User: The target is a glycoside hydrolase from Niabella, possibly one domain of it, with this sequence: MTGANGIATQGKIFLVASGNYNDRSSSDSAFVYSHDQGKTWRLPVTMPAGYRSAVCFTGKNKAVTCGIAGIDISKDGGVNWKKISEEGFNTCAYNKADNSVYFVGNNGRVGKLLLR
The binder is a 94-residue minibinder, and the design it starts from reads: SSSSDEKVVLVFKSGDKEEKAEIDLSELIKAFDEAKSPEELQKLLFELIKKKKPDFDPEEYPVNFFVFAVSDDDYDDVEYVDLEDFFIELLKEQ
How does that starting design sit on the target?

Model: In the model, two binder strands do much of the work. Strand 1 pairs backbone to backbone with the target's Gly105, Asn107 and Gly108, while its Val8 and Leu10 rest on Val104. Strand 3 pairs with Gly108, Val110, Lys112, Leu114 and Arg116, and its Phe66 and Phe68 cover Glu87 and Phe89. Helix 1 lays Leu25, Leu28, Ile29 and Phe32 around the target's Tyr102. Next to strand 3, a loop carrying Asp72, Asp74, Tyr75 and Asp76 reaches the target's Lys62, Lys75 and Lys82. One blemish is binder Asp33, which lies near Asp98, a like charge. The poses and the effects on binding all come from a structure prediction model and its interface score; no experiment has confirmed any of them. This design is the first reference.

User: Briefly: histidine in place of Leu10, valine in place of Phe12, tyrosine in place of Phe65 and alanine in place of Tyr75, and binding?

Model: In the reference, Leu10 on strand 1 packs against Val104, Gly108 and Val110, and its neighbor Phe12 against Gly108. Phe65 on strand 3 touches Val110, and Tyr75 in the loop covers Ile73, Ser74 and Lys75. The four together are predicted to impair binding. His10 keeps only a faint touch on Val104, Val12 grazes Asn106 and Asn107, and Ala75 retains Ile73 alone, while Tyr65 still packs on Val110. Strand 1 also loses some backbone pairing. A likely reason is that small or more polar side chains cover this greasy surface less well, though the shares can't be separated. The reference stays.

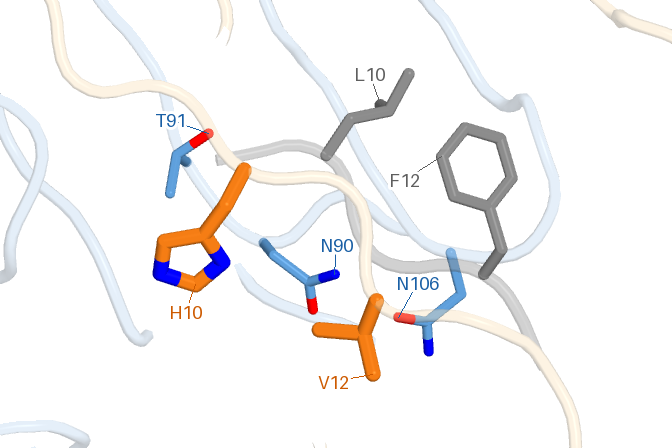
Histidine in place of Leu10 and valine in place of Phe12, with old side chains gray, new ones orange and the target's Asn90, Thr91 and Asn106 blue. Dashes in these pictures mark polar contacts in a single prediction; the description keeps to bonds found in a majority of the models.

User: Any binding penalty from alanine in place of Leu28?

Model: Leu28 sits on helix 1 and packs against the target's Tyr102 and Val110. Yes, a large penalty is predicted. The model no longer places the variant with confidence, so its new contacts can't be read. Since this is a lone substitution, the loss belongs to it, and the probable cause is the missing bulk of leucine between two nonpolar neighbors. The reference is unchanged.

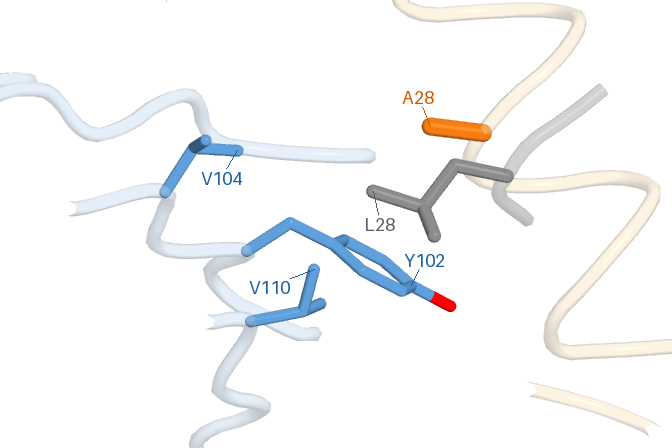
Alanine in place of Leu28, near the target's Tyr102, Val104 and Val110.

User: Rank this variant against the reference: aspartate in place of Glu6, valine in place of Ile29, tyrosine in place of Phe66 and leucine in place of Asp76. Which binds the target more strongly?

Model: Glu6, in a loop, only brushes Ala93. Ile29 on helix 1 packs on Asn95 and Tyr102, Phe66 on strand 3 covers Glu87, Phe89 and Arg109, and Asp76 in the loop forms a salt bridge with Lys82. The reference is predicted to bind far more strongly. Val29 and Tyr66 keep the old packing, and Tyr66 even adds a hydrogen bond to Arg109. Leu76 merely packs on Lys82, so the lost charge pairing may contribute, but no single substitution can be blamed. The reference carries on.

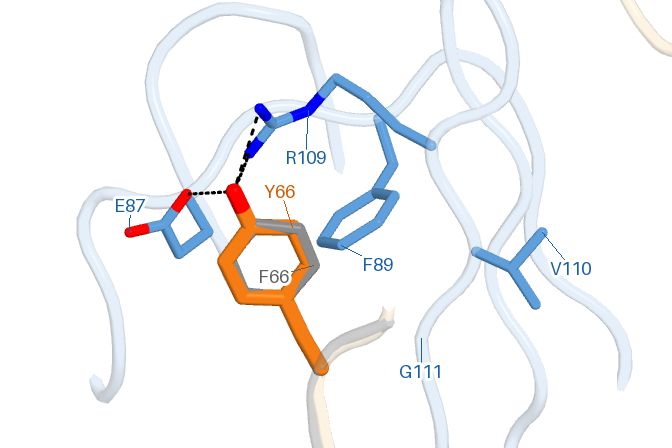
Tyrosine in place of Phe66, beside the target's Glu87, Phe89, Arg109, Val110 and Gly111.

User: Does phenylalanine in place of Ile23 gain or lose affinity for the target compared with the reference?

Model: Ile23 is on strand 2 and has no steady contact with the target. Neither, by prediction: affinity is about the same. Phe23 has no steady target contact either, which probably explains why the added bulk and aromatic ring change so little. With no gain, the reference keeps its isoleucine.

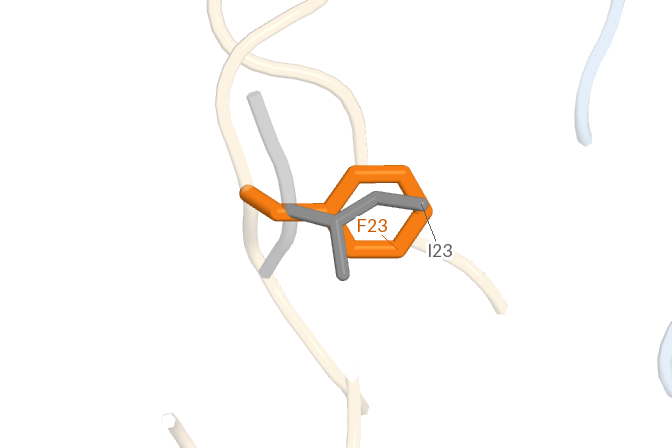
Phenylalanine in place of Ile23, with no target residue close enough to be drawn.

User: Is it true that tyrosine in place of Glu6, threonine in place of Ile29, serine in place of Val70 and glycine in place of Asp74 would leave binding unaffected?

Model: Glu6 still only brushes Ala93, and Ile29 packs on Asn95 and Tyr102. Val70 on strand 3 packs on Ile84 and Leu113, and Asp74 in the loop makes a hydrogen bond to Lys75 through its own backbone. No, binding is predicted to drop sharply. The model finds no trustworthy placement, so there are no new contacts to interpret. Polar serine and threonine probably suit those nonpolar positions poorly, but the four effects remain tangled. The reference stands.

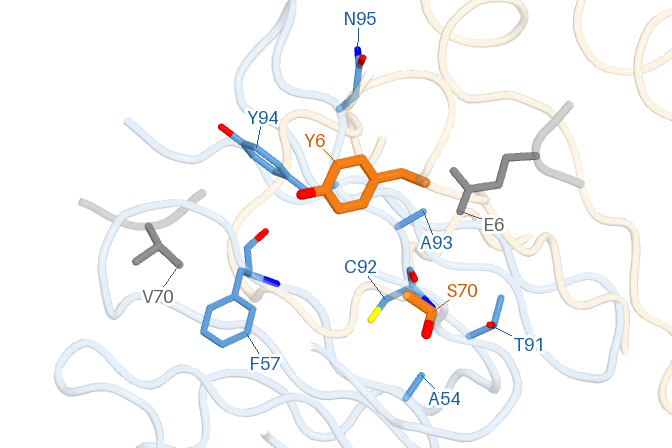
Serine in place of Val70 and tyrosine in place of Glu6, with target residues including Thr91, Ala93, Tyr94 and Asn95.

User: Now four neighbors on strand 3: tyrosine in place of Phe68, isoleucine in place of Ala69, leucine in place of Val70 and aspartate in place of Ser71. Were this variant built, would it beat the reference?

Model: Phe68 packs on Ile71, Ser85, Glu87, Phe89 and Leu113; Ala69 on Leu114 and Arg116; Val70 on Ile84 and Leu113. Ser71 just grazes Arg116. Most likely yes: the variant is predicted to bind better. Tyr68 keeps Ile71, Ser85 and Leu113 and adds a hydrogen bond to Ser85. Ile69 packs on Arg116, Leu70 moves to Ile73 and Leu115, and Asp71 forms a salt bridge with Arg116. The new polar and charged pairings plausibly help, though the credit can't be divided. All four substitutions are carried forward in a new reference.

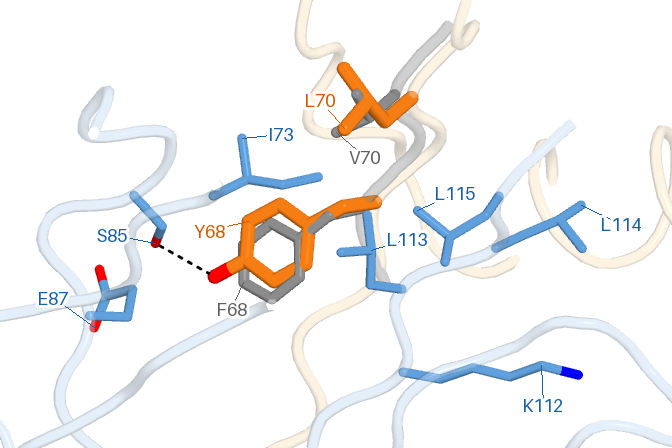
Tyrosine in place of Phe68 and leucine in place of Val70, near the target's Ile73, Ser85, Glu87 and Leu113 to Leu115.

User: Briefly: glycine in place of Phe66, and binding?

Model: Phe66 on strand 3 still packs on Glu87, Phe89 and Arg109, while its backbone pairs with Val110 and Lys112. Glycine is predicted to impair binding severely. The backbone pairing survives, but all the side-chain packing is gone. That points to the aromatic side chain as what matters here, and no other substitution clouds the picture. Phe66 stays in the reference.

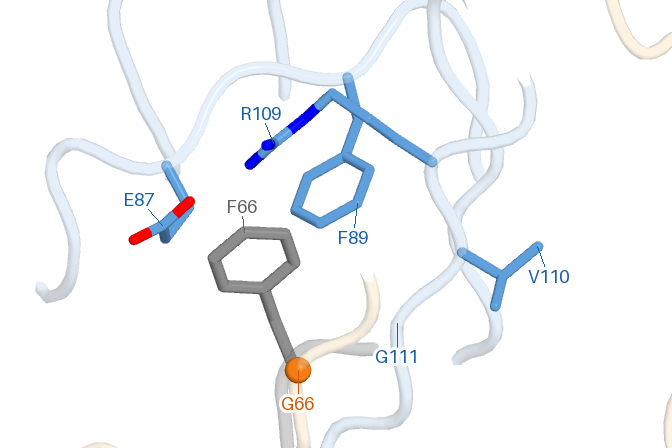
Glycine in place of Phe66, facing the target's Glu87, Phe89, Arg109, Val110 and Gly111.

User: Any binding penalty from lysine in place of Tyr80?

Model: Tyr80 is on strand 4. It had a hydrogen bond to Ser85 in the starting design, but in the current reference it has no steady target contact. None; a bonus is predicted instead. Lys80 forms a salt bridge with the target's Glu87, Tyr68 now also hydrogen-bonds to Glu87, and Leu45 on helix 2 packs on Val110. Opposite charges meeting at Glu87 are the likely reason, and as the only substitution, lysine earns the gain. It joins the four strand 3 substitutions in the new reference.

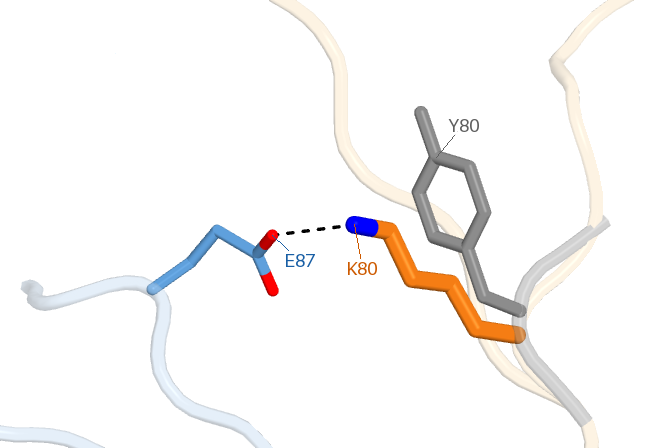
Lysine in place of Tyr80, close to the target's Glu87.

User: Rank aspartate in place of Leu10 against the reference: which binds the target more strongly?

Model: Leu10 on strand 1 packs on Val104, Gly108 and Val110. The reference is predicted to bind more strongly. Asp10 still touches Val104 and its side chain gains a hydrogen bond to the backbone of Gly108, but contact with Val110 is gone, along with some of strand 1's backbone pairing. A charged group is probably a poor match for the two valines. Leucine remains.

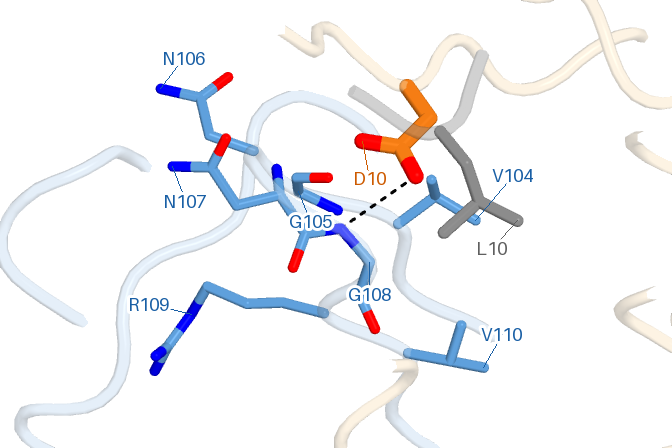
Aspartate in place of Leu10, among target residues Val104 to Val110.

User: And lysine in place of Glu6: does it gain or lose affinity compared with the reference?

Model: Glu6 lies in a loop before strand 1 and barely reaches Ala93. Neither; affinity is predicted to be about the same. Lys6 has no steady target contact, so even a reversed charge seems to have little to act on. The reference keeps glutamate.

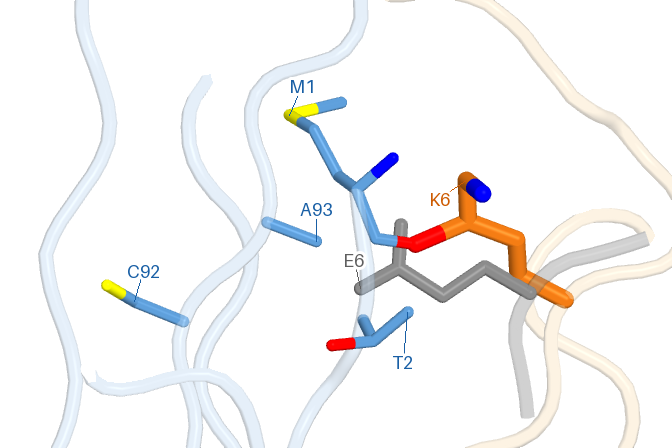
Lysine in place of Glu6, near the target's Met1, Thr2, Cys92 and Ala93.

User: Is it true that isoleucine in place of Tyr68, isoleucine in place of Val78, arginine in place of Glu89 and aspartate in place of Glu93 would leave binding unaffected?

Model: Tyr68 packs on Ile71, Ser85 and Leu113 and hydrogen-bonds to Ser85 and Glu87. Val78 on strand 4 packs on Ile84. Glu89 and Glu93, both on helix 3, form salt bridges with Arg116. No, a steep drop is predicted. Ile68 keeps Leu113 but has neither hydrogen bond, Arg89 puts a like charge near Arg116, and Asp93 has no steady contact. Ile78 still packs on Ile84. Lost polar and charge pairing is a reasonable explanation, shared among several substitutions. The reference holds.

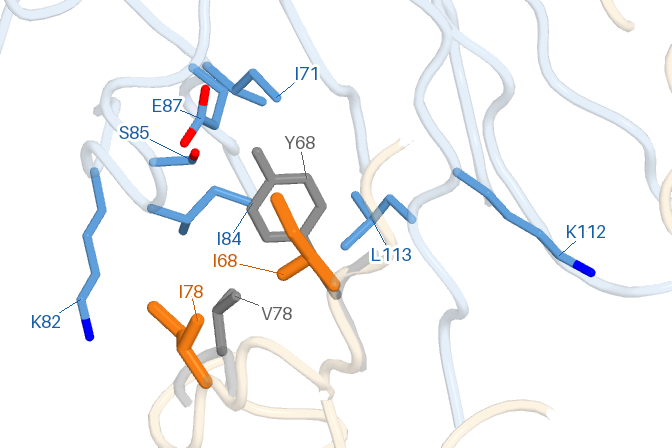
Isoleucine in place of Tyr68 and of Val78, near the target's Ile71, Ile84, Ser85, Glu87 and Leu113.

User: Suppose a variant has asparagine in place of Leu10, phenylalanine in place of Leu70, glutamate in place of Asp71 and methionine in place of Tyr75. Would it beat the reference?

Model: Leu10 packs on Val104, Gly108 and Val110, and Leu70 on Ile73, Leu113 and Leu115. Asp71 now only grazes Arg116. Tyr75 is busier: it packs on Lys62, Ile73, Ser74, Lys75 and Leu115, and its side chain hydrogen-bonds to Thr58 and to the backbone of Ala63. Probably not; it is predicted to fall far short. Glu71 gains a salt bridge with Arg116 and Asn10 bonds to the backbone of Asn107 and Gly108, yet Asn10 loses Val110, Phe70 loses Leu113 and Met75 keeps only Lys75. Methionine can't replace tyrosine's hydroxyl, one possible factor among four. The reference stays put.

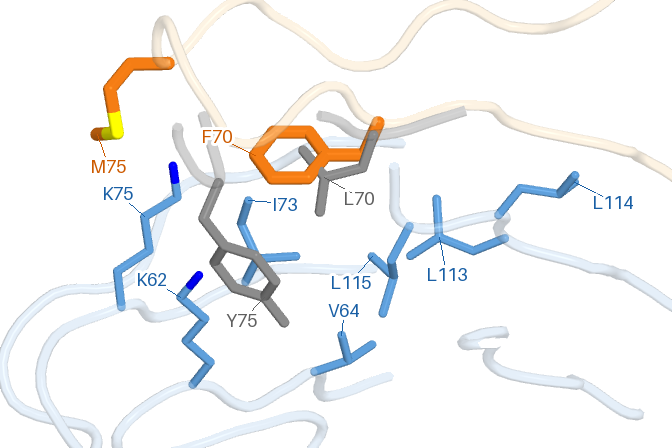
Phenylalanine in place of Leu70 and methionine in place of Tyr75, around the target's Lys62, Ile73, Lys75, Leu113 and Leu115.

User: Briefly: methionine in place of Lys13, isoleucine in place of Phe66, alanine in place of Val78 and aspartate in place of Glu89, and binding?

Model: Lys13 on strand 1 grazes Asn107, Phe66 packs on Glu87, Phe89 and Arg109, Val78 packs on Ile84, and Glu89 forms a salt bridge with Arg116. Binding is predicted to be badly impaired. Met13 gains a backbone hydrogen bond to Asn107 and Ala78 still meets Ile84, but Ile66 holds only Glu87 and Asp89 no longer reaches the target steadily. Losing the aromatic ring at 66 may well matter, as the glycine variant suggests, but this group doesn't isolate it. No change to the reference.

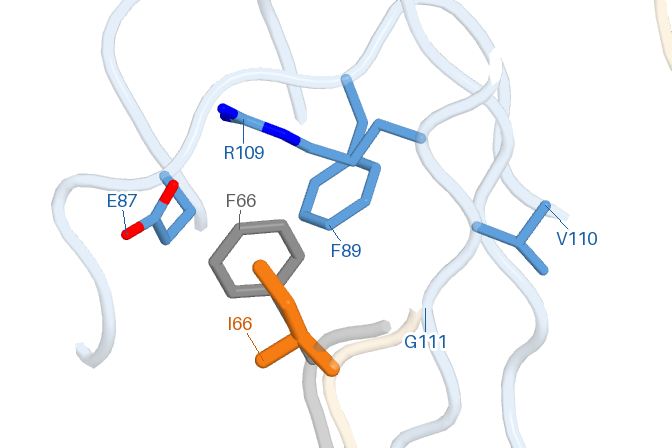
Isoleucine in place of Phe66, beside the target's Glu87, Phe89, Arg109, Val110 and Gly111.

User: Any binding penalty from arginine in place of Glu79?

Model: Glu79 on strand 4 has no steady target contact in the reference, although it paired with Arg116 in the starting design. None, and no bonus either: the prediction is about even. Arg79 brings a like charge near Arg116, while binder Asp71 gains a salt bridge with that same residue and Leu70 loses its packing on Ile73 and Leu113. These mixed changes may roughly cancel. The reference keeps glutamate.

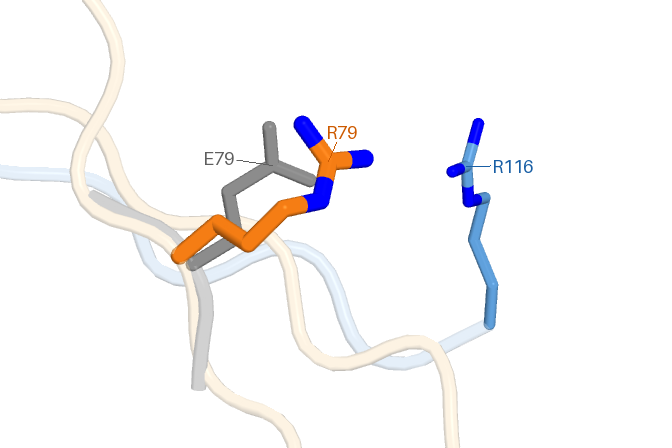
Arginine in place of Glu79, near the target's Arg116.

User: Rank this one against the reference: asparagine in place of Glu6, methionine in place of Val9, glycine in place of Val67 and glutamine in place of Tyr75. Which binds more strongly?

Model: Glu6 brushes Ala93, Val9 on strand 1 brushes Val104 and Gly105, and Val67 on strand 3 brushes Lys112. Tyr75 has the broad loop contacts described earlier, from Thr58 to Leu115. The reference is predicted to bind more strongly. Gln75 has no steady target contact at all, while Met9 and Gly67 graze the same residues as before. The loss of tyrosine's aromatic packing is the clearest change, though the grouping leaves its share uncertain. Tyr75 stays.

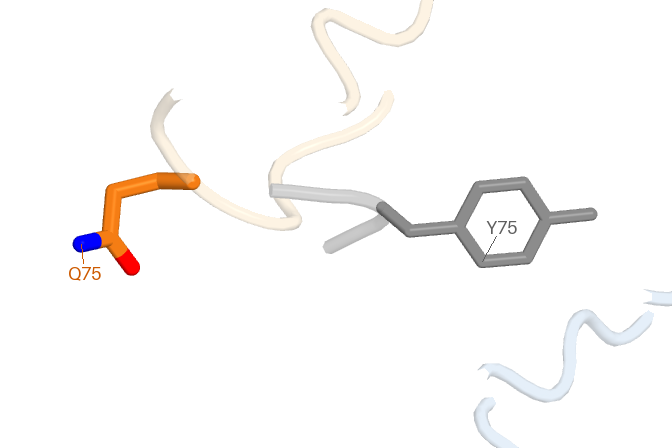
Glutamine in place of Tyr75, with no target residue close enough to be drawn.

User: Does a variant with serine in place of Val9, isoleucine in place of Phe66, methionine in place of Tyr75 and glycine in place of Lys80 gain or lose affinity compared with the reference?

Model: Val9 brushes Val104 and Gly105, Phe66 packs on Glu87, Phe89 and Arg109, Tyr75 has its wide loop contacts, and Lys80 pairs with Glu87. It loses affinity, by a large predicted margin. Ile66 drops Phe89, Met75 keeps Ile73 and Lys75 but not tyrosine's side-chain hydrogen bonds, and Gly80 has no charge to offer Glu87. Ser9 still grazes Val104. Lost aromatic and charged contacts fit the result, without saying which counts most. The reference survives intact.

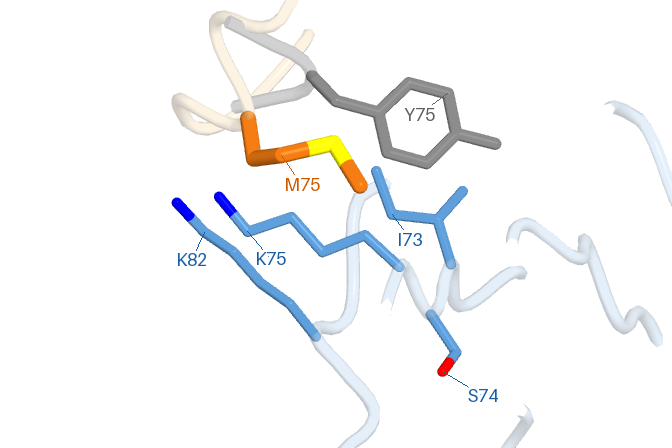
Methionine in place of Tyr75, near the target's Ile73, Ser74, Lys75 and Lys82.

User: Is it true that lysine in place of Glu6, asparagine in place of Val8, glutamate in place of Asp72 and asparagine in place of Val78 would leave binding unaffected?

Model: Glu6 grazes Ala93, Val8 on strand 1 packs on Thr91 and Val104, and Val78 packs on Ile84. Asp72, in the loop after strand 3, forms a salt bridge with Lys62, hydrogen-bonds to Asn99 and packs on Leu115. No, binding is predicted to fall steeply. The whole pose shifts: Glu72 pairs with Lys75 instead of Lys62, Asn78 loses Ile84, and Leu10 loses Val110. Asn8 does gain a hydrogen bond to Thr91. Polar asparagine is probably ill suited beside Ile84, but lysine at 6 is the only one of the four tested alone, and there it was neutral. The reference remains.

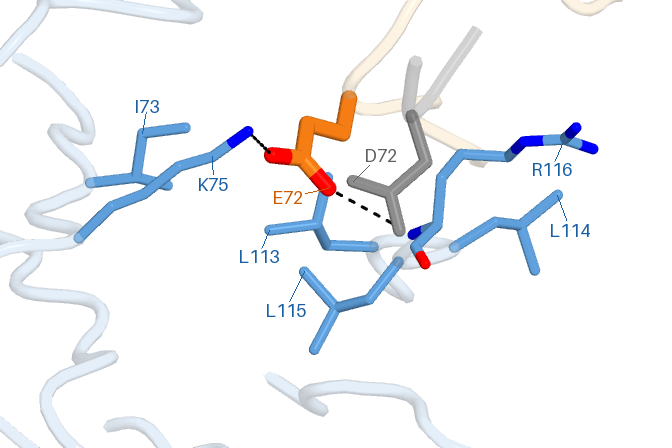
Glutamate in place of Asp72, near the target's Ile73, Lys75, Leu115 and Arg116.

User: Suppose a variant carries tyrosine in place of Phe12, valine in place of Ile29, glutamate in place of Asp72 and glutamate in place of Phe86. Would it beat the reference?

Model: Phe12 packs on Gly108, Ile29 on Asn95 and Tyr102, and Phe86 on helix 3 on Lys112 and Leu114. Asp72 holds Lys62 and Asn99. Probably not; it is predicted to fall far short. Tyr12 and Val29 keep their packing, and Glu72 keeps the Lys62 salt bridge but not the bond to Asn99. Glu86 has no steady target contact. Swapping a large aromatic for a charged side chain beside Leu114 is a likely contributor, not a proven one. The reference is unchanged.

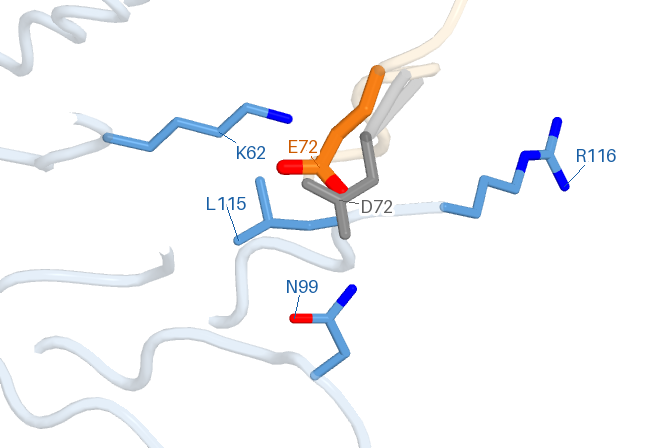
Glutamate in place of Asp72, near the target's Lys62, Asn99, Leu115 and Arg116.

User: So which design comes out best overall?

Model: The reference with tyrosine at 68, isoleucine at 69, leucine at 70, aspartate at 71 and lysine at 80. It is predicted to bind far better than the starting design, with a confidently modelled interface, and its sequence is: SSSSDEKVVLVFKSGDKEEKAEIDLSELIKAFDEAKSPEELQKLLFELIKKKKPDFDPEEYPVNFFVYILDDDDYDDVEKVDLEDFFIELLKEQ

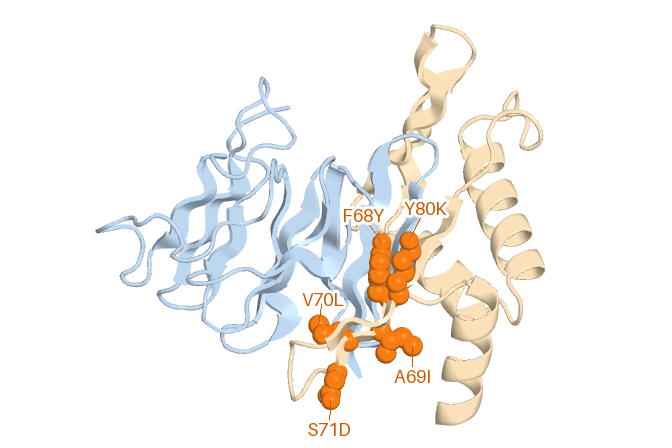
The whole final complex, target pale blue and binder pale orange, with the side chains that differ from the start as orange spheres.

User: What, then, does this target want from a binder?

Model: The predictions favor a greasy core edged with well-placed charges. The firmest lessons come from lone substitutions. Position 28 wants leucine's bulk against Tyr102 and Val110, and position 66 wants a large side chain over Glu87, Phe89 and Arg109, with phenylalanine the best choice tried. Position 10 favors leucine beside Val104 and Val110, and an acid there costs binding even when it gains a hydrogen bond. Position 80 favors lysine, which can pair with Glu87.

Other lessons are softer, because the substitutions came in groups. Tyrosine at 75 looks valuable for both its ring and its hydrogen bonds, since every variant replacing it fares worse. Tyrosine at 68 and leucine at 70 belong to the favored set on strand 3. Aspartate at 72 suits Lys62 and Asn99, acids at 89 and 93 suit Arg116, and phenylalanine at 86 suits Leu114.

What the predictions advise against is trimming the large nonpolar side chains, putting polar or charged groups against the valines and leucines, and placing positive charge at 89 near Arg116. Positions 6, 23 and 79 look tolerant of the single substitutions tried, so they offer little to gain from those changes.